The binder covers a varied surface on its target, a flavin reductase family protein: a partly hydrophobic loop near the N-terminus, a cluster of arginines, and neighboring strands and loops that offer both backbone groups and nonpolar side chains.

Target sequence: MGPEHPSGIHDEHPFVTPEVDRDPVRRLRGRLAAPVTVWTAGTVAARAGLTISSVLIAEGEPARVLGLMSDLTDLWETIQDTGSFVMHVLDRSQGWLSDRFAFRVPSPGGPYAGLEITESSFGPVLAAVGTRAYCRVVEARTVGHAQLVDAAIEDLELADLDPLVHFRGRYAGLSTAR

The binder is a helical minibinder of 74 residues, with an acidic loop between its third and fourth helices.

Starting sequence: SLQEIVFKKIKKAREEYPDKSKKKIAKEALKTLNYEEKAFLAELKQEMDEEDEIDDSNYEIVIDKVLEYIFEKQ

A model of the two together, with the target as the first chain:
């Protein structure tokens, strides 16, 4: 099941990248099947959030979250101001939530509209997502076209989950290897 | 149409910052879009490459393509 054409675009191919012009690094990145997370930051009055799938955990004292994000995003600007965020690990049933925070669906009132939110000193907490890390930024630096955010995990909550995965442009869940 | 609105805003950003980098132009264009307009741009980005990333929305690529489309008709 392929992606749908954007509404308002009726030309068949002007924006589709021909196969010969596709960047092989983007193909490699897509083949790294990835967990889907949502990072939230800020206050009730000035909050941002973004779907992030380029995430690693480094063990240590403290443990670290490493993630890549565009510095063109509201989340980037907000974490520059606050120095903290909450990372939410999504369940396979939560592709809809991922789409909101990836801005892939119209969300009147923003991606938080209609969601049950609690507040924390690290940022907004999405009540529907039980696996979370409460993070404080240690540093960030430019890597390629992205910002690499390195944050200490100061607290966390774990819940059972069947994780949401992203692979080559599609959401998936885990299955038993054959 | 939503396309016309988004394309005009992107064109305007290029015209207001003609000597700036592609990244600067993209950043300025994005500042002018509401959530519905950003969603349209995200759908267009995904149409460009159905295997595109779900995260962080590297909008520079899609904005560059829109500008190419607008000014390629020269």
């Amino acid at each position: 099941m392929g992606p749908e054409h954007p509404s308002g675009i009726h030309d068949e191919h002007p924006f589709v990248t021909p196969e010969v012009d596709r960047d092989p690094v983007r193909r490699l990145r897509g083949r790294l099947a990835a967990p889907v997370t949502v990072w939230t930051a800020g206050t009730v009055a000035a909050r941002a959030g973004l779907t992030i799938s380029s995430v690693l955990i480094a063990e240590g004292e403290p443990a670290r979250v490493l993630g890549l994000m565009s510095d063109l995003t509201d989340l980037w600007e907000t974490i520059q101001d606050t120095g903290s965020f909450v990372m939410h690990v999504l369940d396979r049933s939560q592709g809809w939530l991922s789409d909101r925070f990836a801005f892939r669906v119209p969300s009147p009132g923003g991606p938080y509209a209609g969601l049950e939110i609690t507040e924390s000193s690290f940022g907004p907490v999405l009540a529907a997502v039980g696996t979370r890390a409460y993070c404080r930024v240690v540093e960030a630096r430019t890597v390629g076209h992205a910002q690499l955010v390195d944050a200490a995990i100061e607290d966390l909550e774990l819940a059972d989950l069947d994780p949401l995965v992203h692979f080559r442009g599609r959401y998936a869940g885990l299955s038993t290897a054959r | 149409s939503l396309q016309e609105i988004v394309f005009k805003k992107i064109k305007k950003a290029r015209e207001e910052y003609p000597d700036k980098s592609k990244k600067k132009i993209a950043k300025e264009a994005l500042k002018t879009l509401n959530y519905e307009e950003k969603a349209f741009l995200a759908e267009l980005k995904q149409e460009m490459d159905e295997e595109d990333e779900i995260d962080d929305s590297n909008y520079e690529i899609v904005i560059d393509k829109v500008l190419e489309y607008i000014f390629e008709k020269q």

All complexes here are computer models, so both the contacts and the binding outcomes are predictions rather than measurements. Every substitution is in the binder, and each variant is compared with the baseline, the best design so far.

## E50N

Binder E50, in the acidic loop, forms a salt bridge with target R22. What happens when it becomes a neutral asparagine?

The substitution is predicted to weaken binding and is dropped. N50 makes a backbone hydrogen bond with target G169, but the R22 bridge disappears, as do those from binder D49 and D55 to target R27 and R29. Negative charge probably helps position this loop among the arginines.

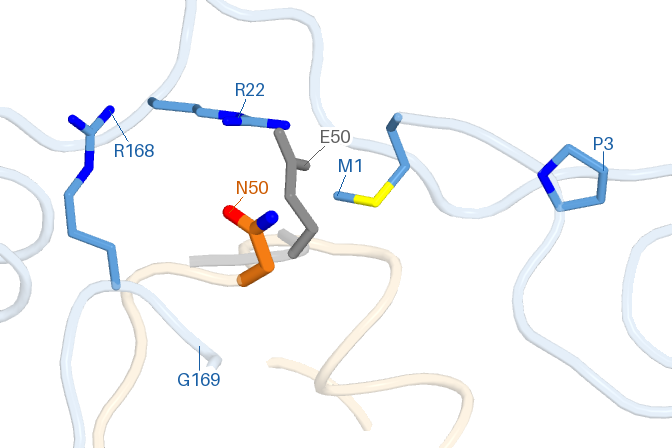
E50N near target R22, R168 and G169, with the old side chain gray, the new one orange and target residues blue. In every panel, a dashed line is a polar contact in that particular model; the text goes by what most predictions agree on, which may be fewer bonds.

## K23H

In helix 2, binder K23 pairs with target D71 and rests against L72. How does histidine fare here?

Predicted binding is about the same, and the baseline keeps lysine. H23 still meets target L72 and hydrogen-bonds to D71, which may make up for the missing salt bridge.

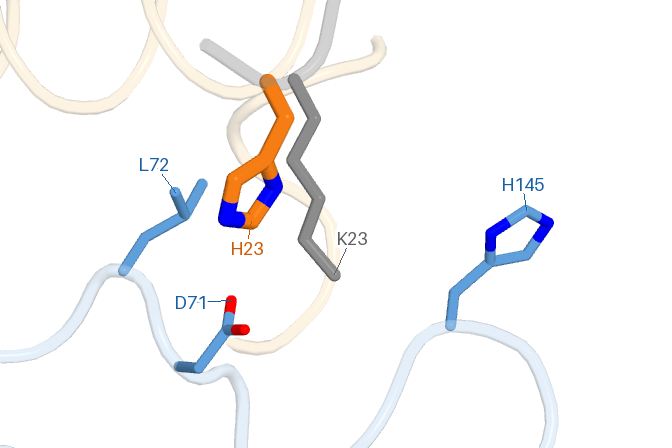
K23H beside target D71, L72 and H145.

## L30F

Binder L30, also in helix 2, lies against target L72. What does a larger, aromatic side chain do?

The modelled interface is neither better nor worse, so leucine stays. F30 only grazes target L72, while binder K38 gains contact with target F103. A close fit at position 30 seems to matter little.

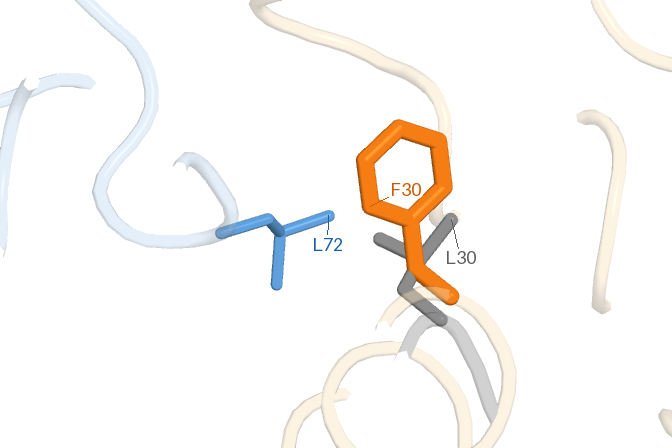
L30F next to target L72.

## L44E

On helix 3, binder L44 contacts target I9 and F15. What follows from placing a carboxylate here?

The modelled interface deteriorates, and the variant is set aside. E44 touches and hydrogen-bonds to target H13 instead, while binder A39 and A42 lose their contacts along target R104 to P106. A charge is probably a poor match for the nonpolar patch that leucine covers.

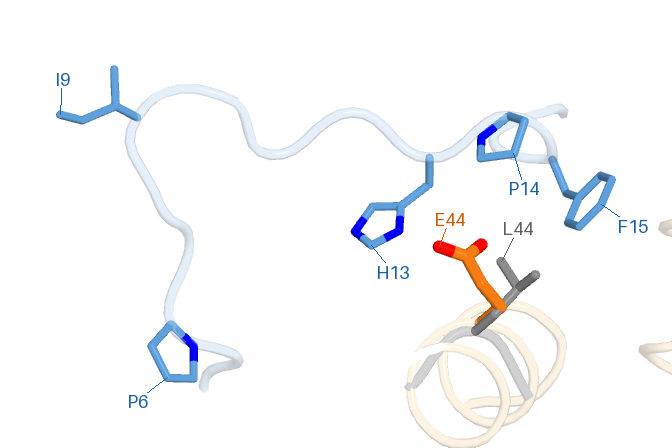
L44E with target I9, H13 and F15.

## Y69F

Binder Y69, in helix 4, sits against target F15. Does removing its hydroxyl matter?

Predicted binding hardly changes, and tyrosine is retained. F69 contacts both target F15 and H13, suggesting that the ring is sufficient at this position.

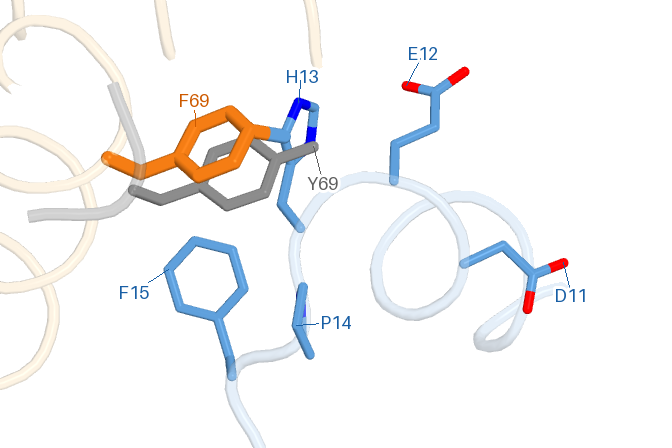
Y69F near target H13, P14 and F15.

## S57V+Y59R

Binder S57, in the loop, only brushes target S70, and binder Y59, in helix 4, just reaches target A102. What do valine and arginine do together?

The pair leaves predicted binding roughly level and is not adopted. V57 settles against target M69 and A146, and R59 hydrogen-bonds to the backbone of target A102. Both substitutions could be neutral, or their effects could cancel.

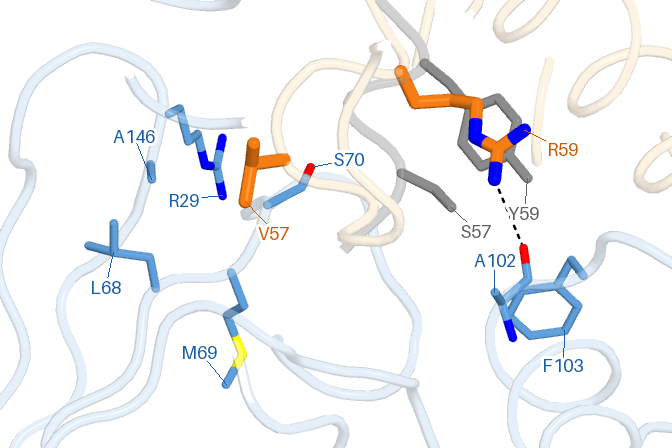
S57V+Y59R near target M69, S70, A102 and A146, with the old binder laid onto the new pose.

## D55E

In the loop, binder D55 bridges to target R29, contacts I52 and S53, and hydrogen-bonds to the backbones and side chains of target S53 and S54. What is the effect of a longer acid?

It is predicted to impair binding, so aspartate remains. E55 preserves the serine hydrogen bonds but loses the R29 bridge, and binder D49 loses its bridges to target R22 and R27. The extra methylene may push the loop out of register with the arginines.

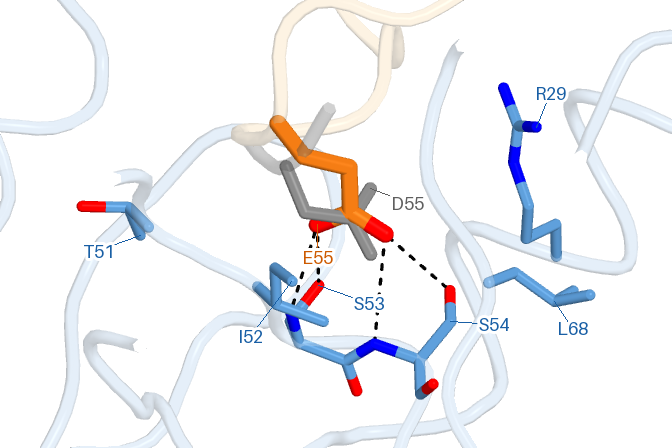
D55E among target R29, I52, S53 and S54.

## Y35A

The ring of binder Y35, in helix 3, lies against target F103, G110 and P111. How does the design respond to alanine?

Binding is predicted to weaken, and the baseline stands. A35 loses those contacts and makes only a glancing one with target S107. A methyl group appears too small to cover this stretch of target loop.

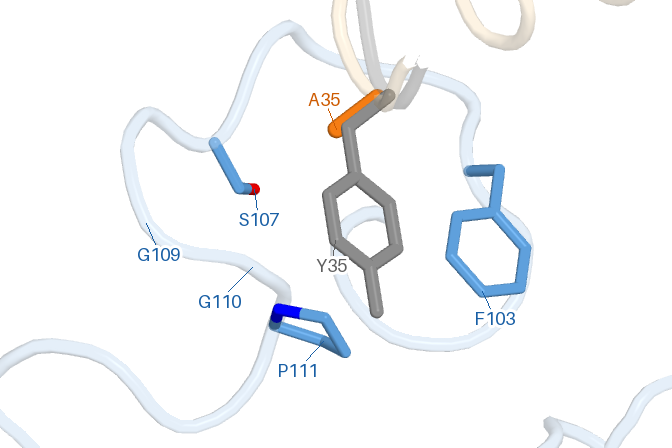
Y35A beside target F103, S107, G110 and P111.

## F7L

From helix 1, binder F7 reaches target F15. What happens with leucine, which is hydrophobic but has no ring?

The modelled interface deteriorates, so phenylalanine stays. L7 has no consistent contact with the target, which suggests that the ring's reach or flat face is needed to meet target F15.

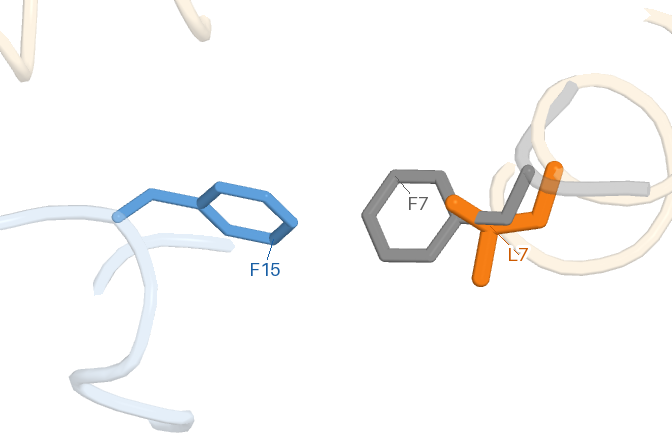
F7L opposite target F15.

## E51H+D52W

In the loop, binder E51 forms salt bridges with target R27 and R168, and binder D52 pairs with target R26. What comes of exchanging both acids for rings?

The variant is predicted to impair binding and is discarded. H51 touches target R27 and W52 lies against R26, but their salt bridges are gone, along with that between binder D49 and target R27. Lost charge is the likely cause, though the two substitutions cannot be judged separately.

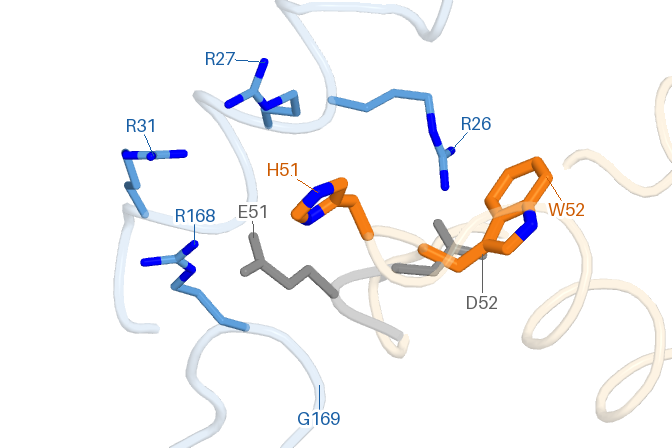
E51H+D52W with target R26, R27 and R168.

## L44V

Binder L44 touches target I9 and F15 from helix 3. How does the shorter, branched valine compare?

It is predicted to strengthen binding, and L44V enters the baseline. V44 retains only the F15 contact, but binder E47 now meets target F15 and hydrogen-bonds to its backbone. Binder K38 gains target F103, while binder K65 loses F15. A smaller side chain that stays nonpolar may let helix 3 sit more snugly.

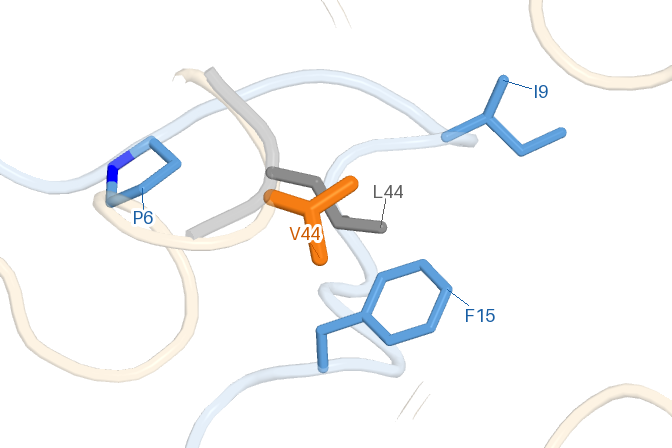
L44V near target P6, I9 and F15.

## D55Y

Binder D55 ties the loop to target R29, I52, S53 and S54. What does tyrosine do in its place?

The modelled interface deteriorates, and D55 is kept. Y55 lies against target L50, T73 and A102, giving up the salt bridge and the serine hydrogen bonds. Binder K38 also loses its bridge to target D74. Together with D55E, this suggests that the site suits a short carboxylate.

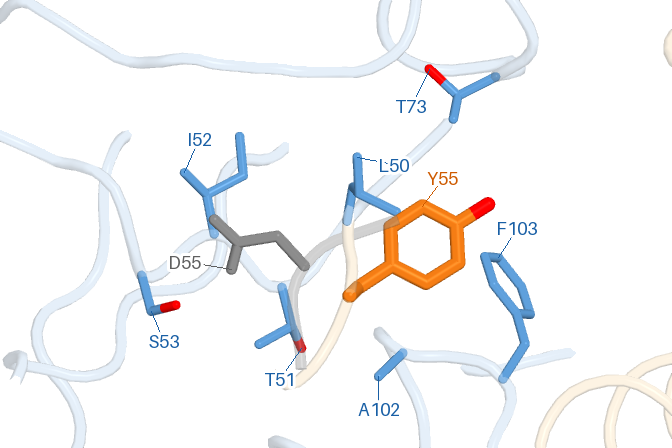
D55Y among target L50, S53, T73 and A102.

## I54S

Within the acidic loop, binder I54 nestles among target T51, R104, H166 and Y171. What if it becomes small and polar?

Binding is predicted to weaken sharply, and the variant is dropped. The new serine only skims target R26 and R104, the binder shifts position, and binder E47 and M48 lose contacts with target F15 and, for M48, T17. Position 54 probably acts as a nonpolar anchor for the wider interface.

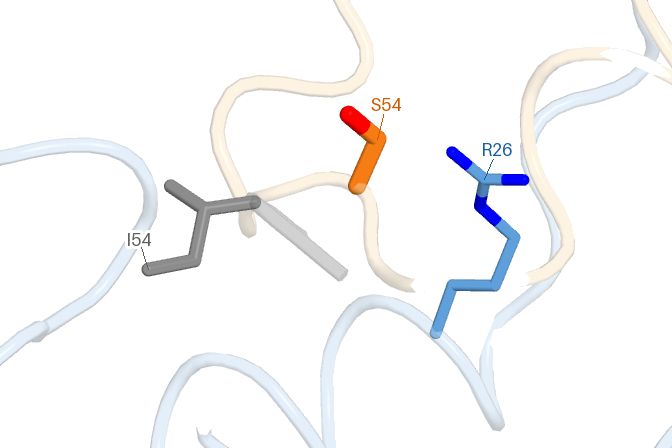
I54S near target R26, with the old binder laid onto the new pose.

## I54P

The same binder I54, touching target T51, R104, H166 and Y171, now becomes proline. What is the result?

The modelled interface improves, and I54P joins L44V in the baseline. P54 still contacts target T51 and H166. Binder D52 gains a salt bridge and a backbone hydrogen bond with target R104, and binder D49 pairs with target R26. Proline may preserve the nonpolar anchor while holding the loop in a shape that presents its acids well.

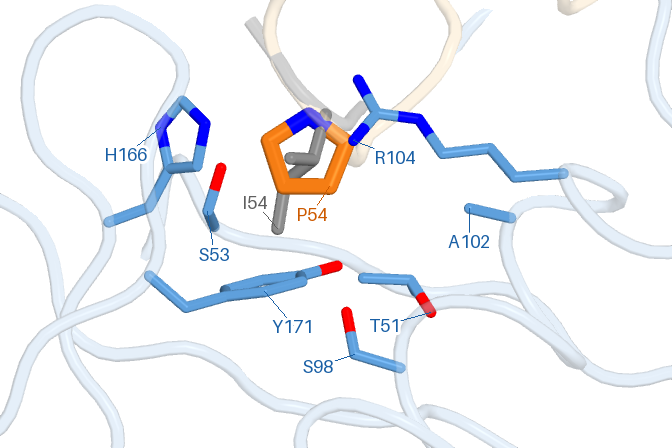
I54P surrounded by target T51, R104, H166 and Y171.

## Y59R

In this baseline, binder Y59 of helix 4 has no lasting contact with the target. What does arginine do here on its own?

It is predicted to impair binding severely, so tyrosine stays. R59 hydrogen-bonds to the backbone of target A102, but binder D52 loses its links to target R104. The added positive charge may disturb the acidic loop, or tyrosine may support the binder's own fold. The neutral result of S57V+Y59R could reflect compensation by valine or the different baseline.

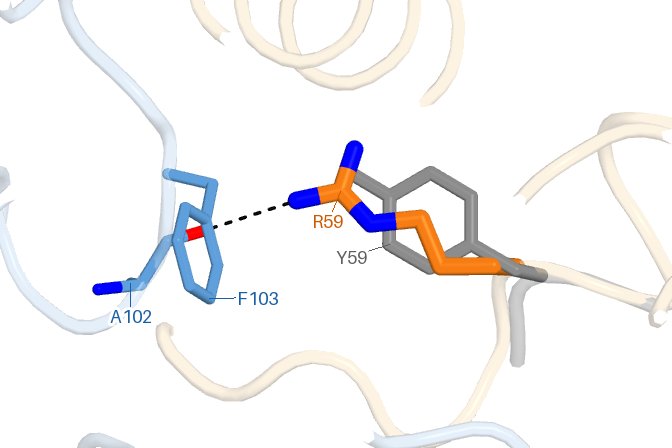
Y59R beside target A102 and F103.

## A39V+S57V

Binder A39, in helix 3, contacts target V105 and P106, while binder S57 in the loop now hydrogen-bonds to target R29. What happens when both become valine?

The pair is predicted to strengthen binding, and both are carried forward. V39 meets target F103 and V105, and V57 covers target M69, H145 and A146. Binder Y35 also gains hydrogen bonds to the backbone of target R100 and V105. Greater nonpolar burial is a plausible reason, but neither substitution can be credited alone.

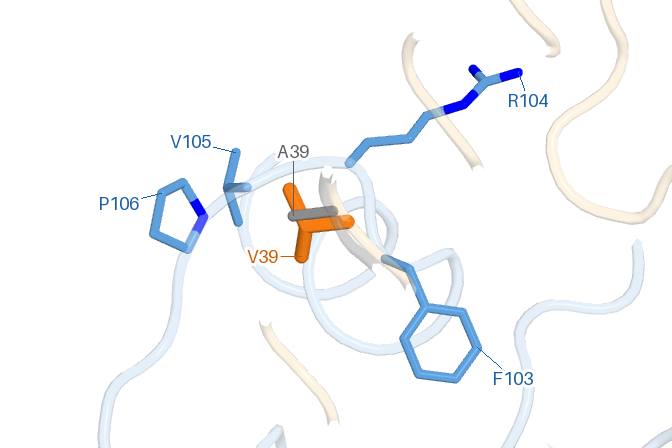
A39V near target F103, V105 and P106.

## E53P

Binder E53 lies against target R29, hydrogen-bonds to H166 and uses its backbone to bond with R104. How does the loop take a proline next to binder P54?

The modelled interface deteriorates, and glutamate is retained. P53 touches target R29 and H166 without the hydrogen bonds, and binder D49 and D52 lose their bridges to target R26 and R104. Proline here probably restricts the loop unfavorably, besides removing an acid.

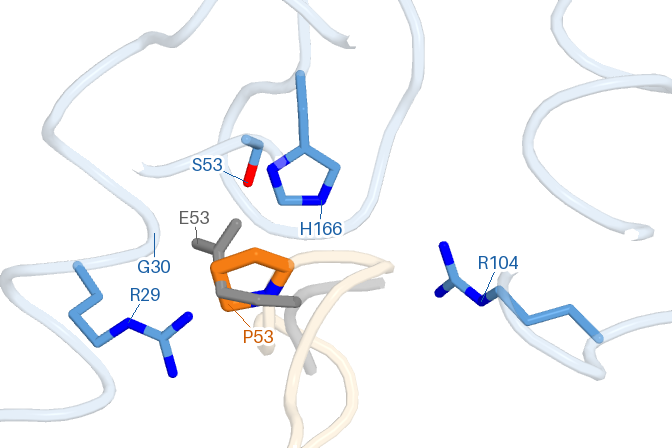
E53P with target R29, R104 and H166.

## F7L+D52N

Binder F7 contacts target F15, and binder D52 bridges to target R26 and R104 while its backbone bonds to R104 and H166. What do leucine and asparagine do together?

They are predicted to weaken binding, leaving the baseline as it is. L7 again falls out of steady contact. N52 hydrogen-bonds to target R26 and keeps the backbone bond to R104, but forms no salt bridges. Because F7L alone is unfavorable in the starting design, the cost of D52N itself is uncertain.

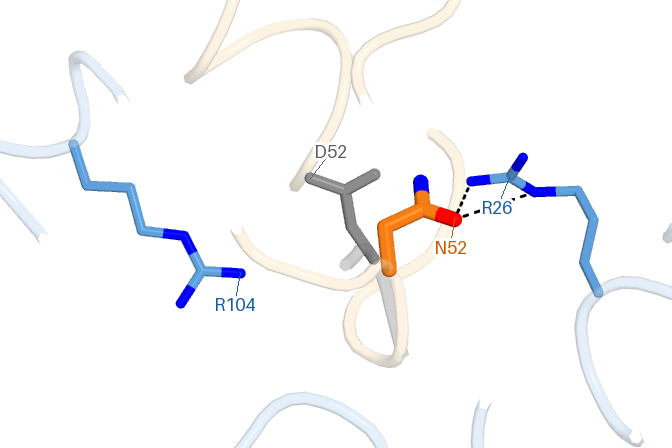
D52N beside target R26 and R104.

## The final design

The best design overall carries A39V+L44V+I54P+S57V. It is predicted to bind far better than the starting design, and its interface is modelled with confidence.

Final sequence: SLQEIVFKKIKKAREEYPDKSKKKIAKEALKTLNYEEKVFLAEVKQEMDEEDEPDDVNYEIVIDKVLEYIFEKQ

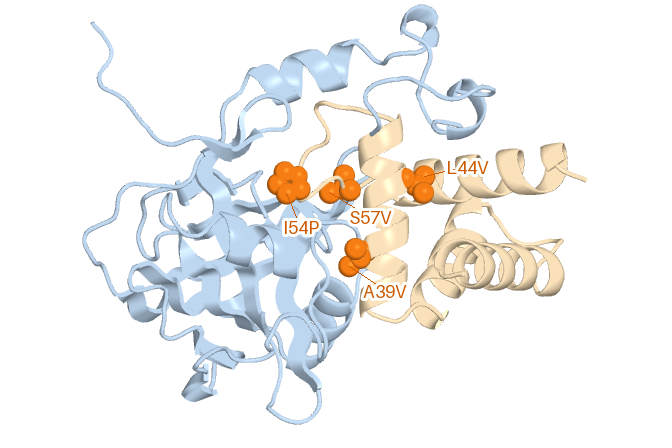
The whole final complex, with the target pale blue, the binder pale orange and the side chains that differ from the start as orange spheres.

## What this target wants from a binder

The predictions favor an acidic loop at binder positions 49 to 56, facing target R22, R26, R27, R29, R104 and R168. Within it, position 54 does best with a nonpolar anchor against target T51 and H166, with proline ahead of isoleucine. Position 55 favors aspartate, which reaches target R29, S53 and S54 at once.

Around the loop, the models favor nonpolar coverage. Binder F7 and a compact V44 meet target F15, and the ring of binder Y35 spans target F103 to P111. Valines at binder positions 39 and 57, favorable as a pair, cover the patches around target V105 and M69. Binder positions 23, 30 and 69 tolerate the substitutions tried.

The predictions argue against removing the loop's acids, enlarging position 55, shrinking the aromatics at 7 and 35, or placing glutamate at 44, proline at 53, serine at 54 or arginine at 59.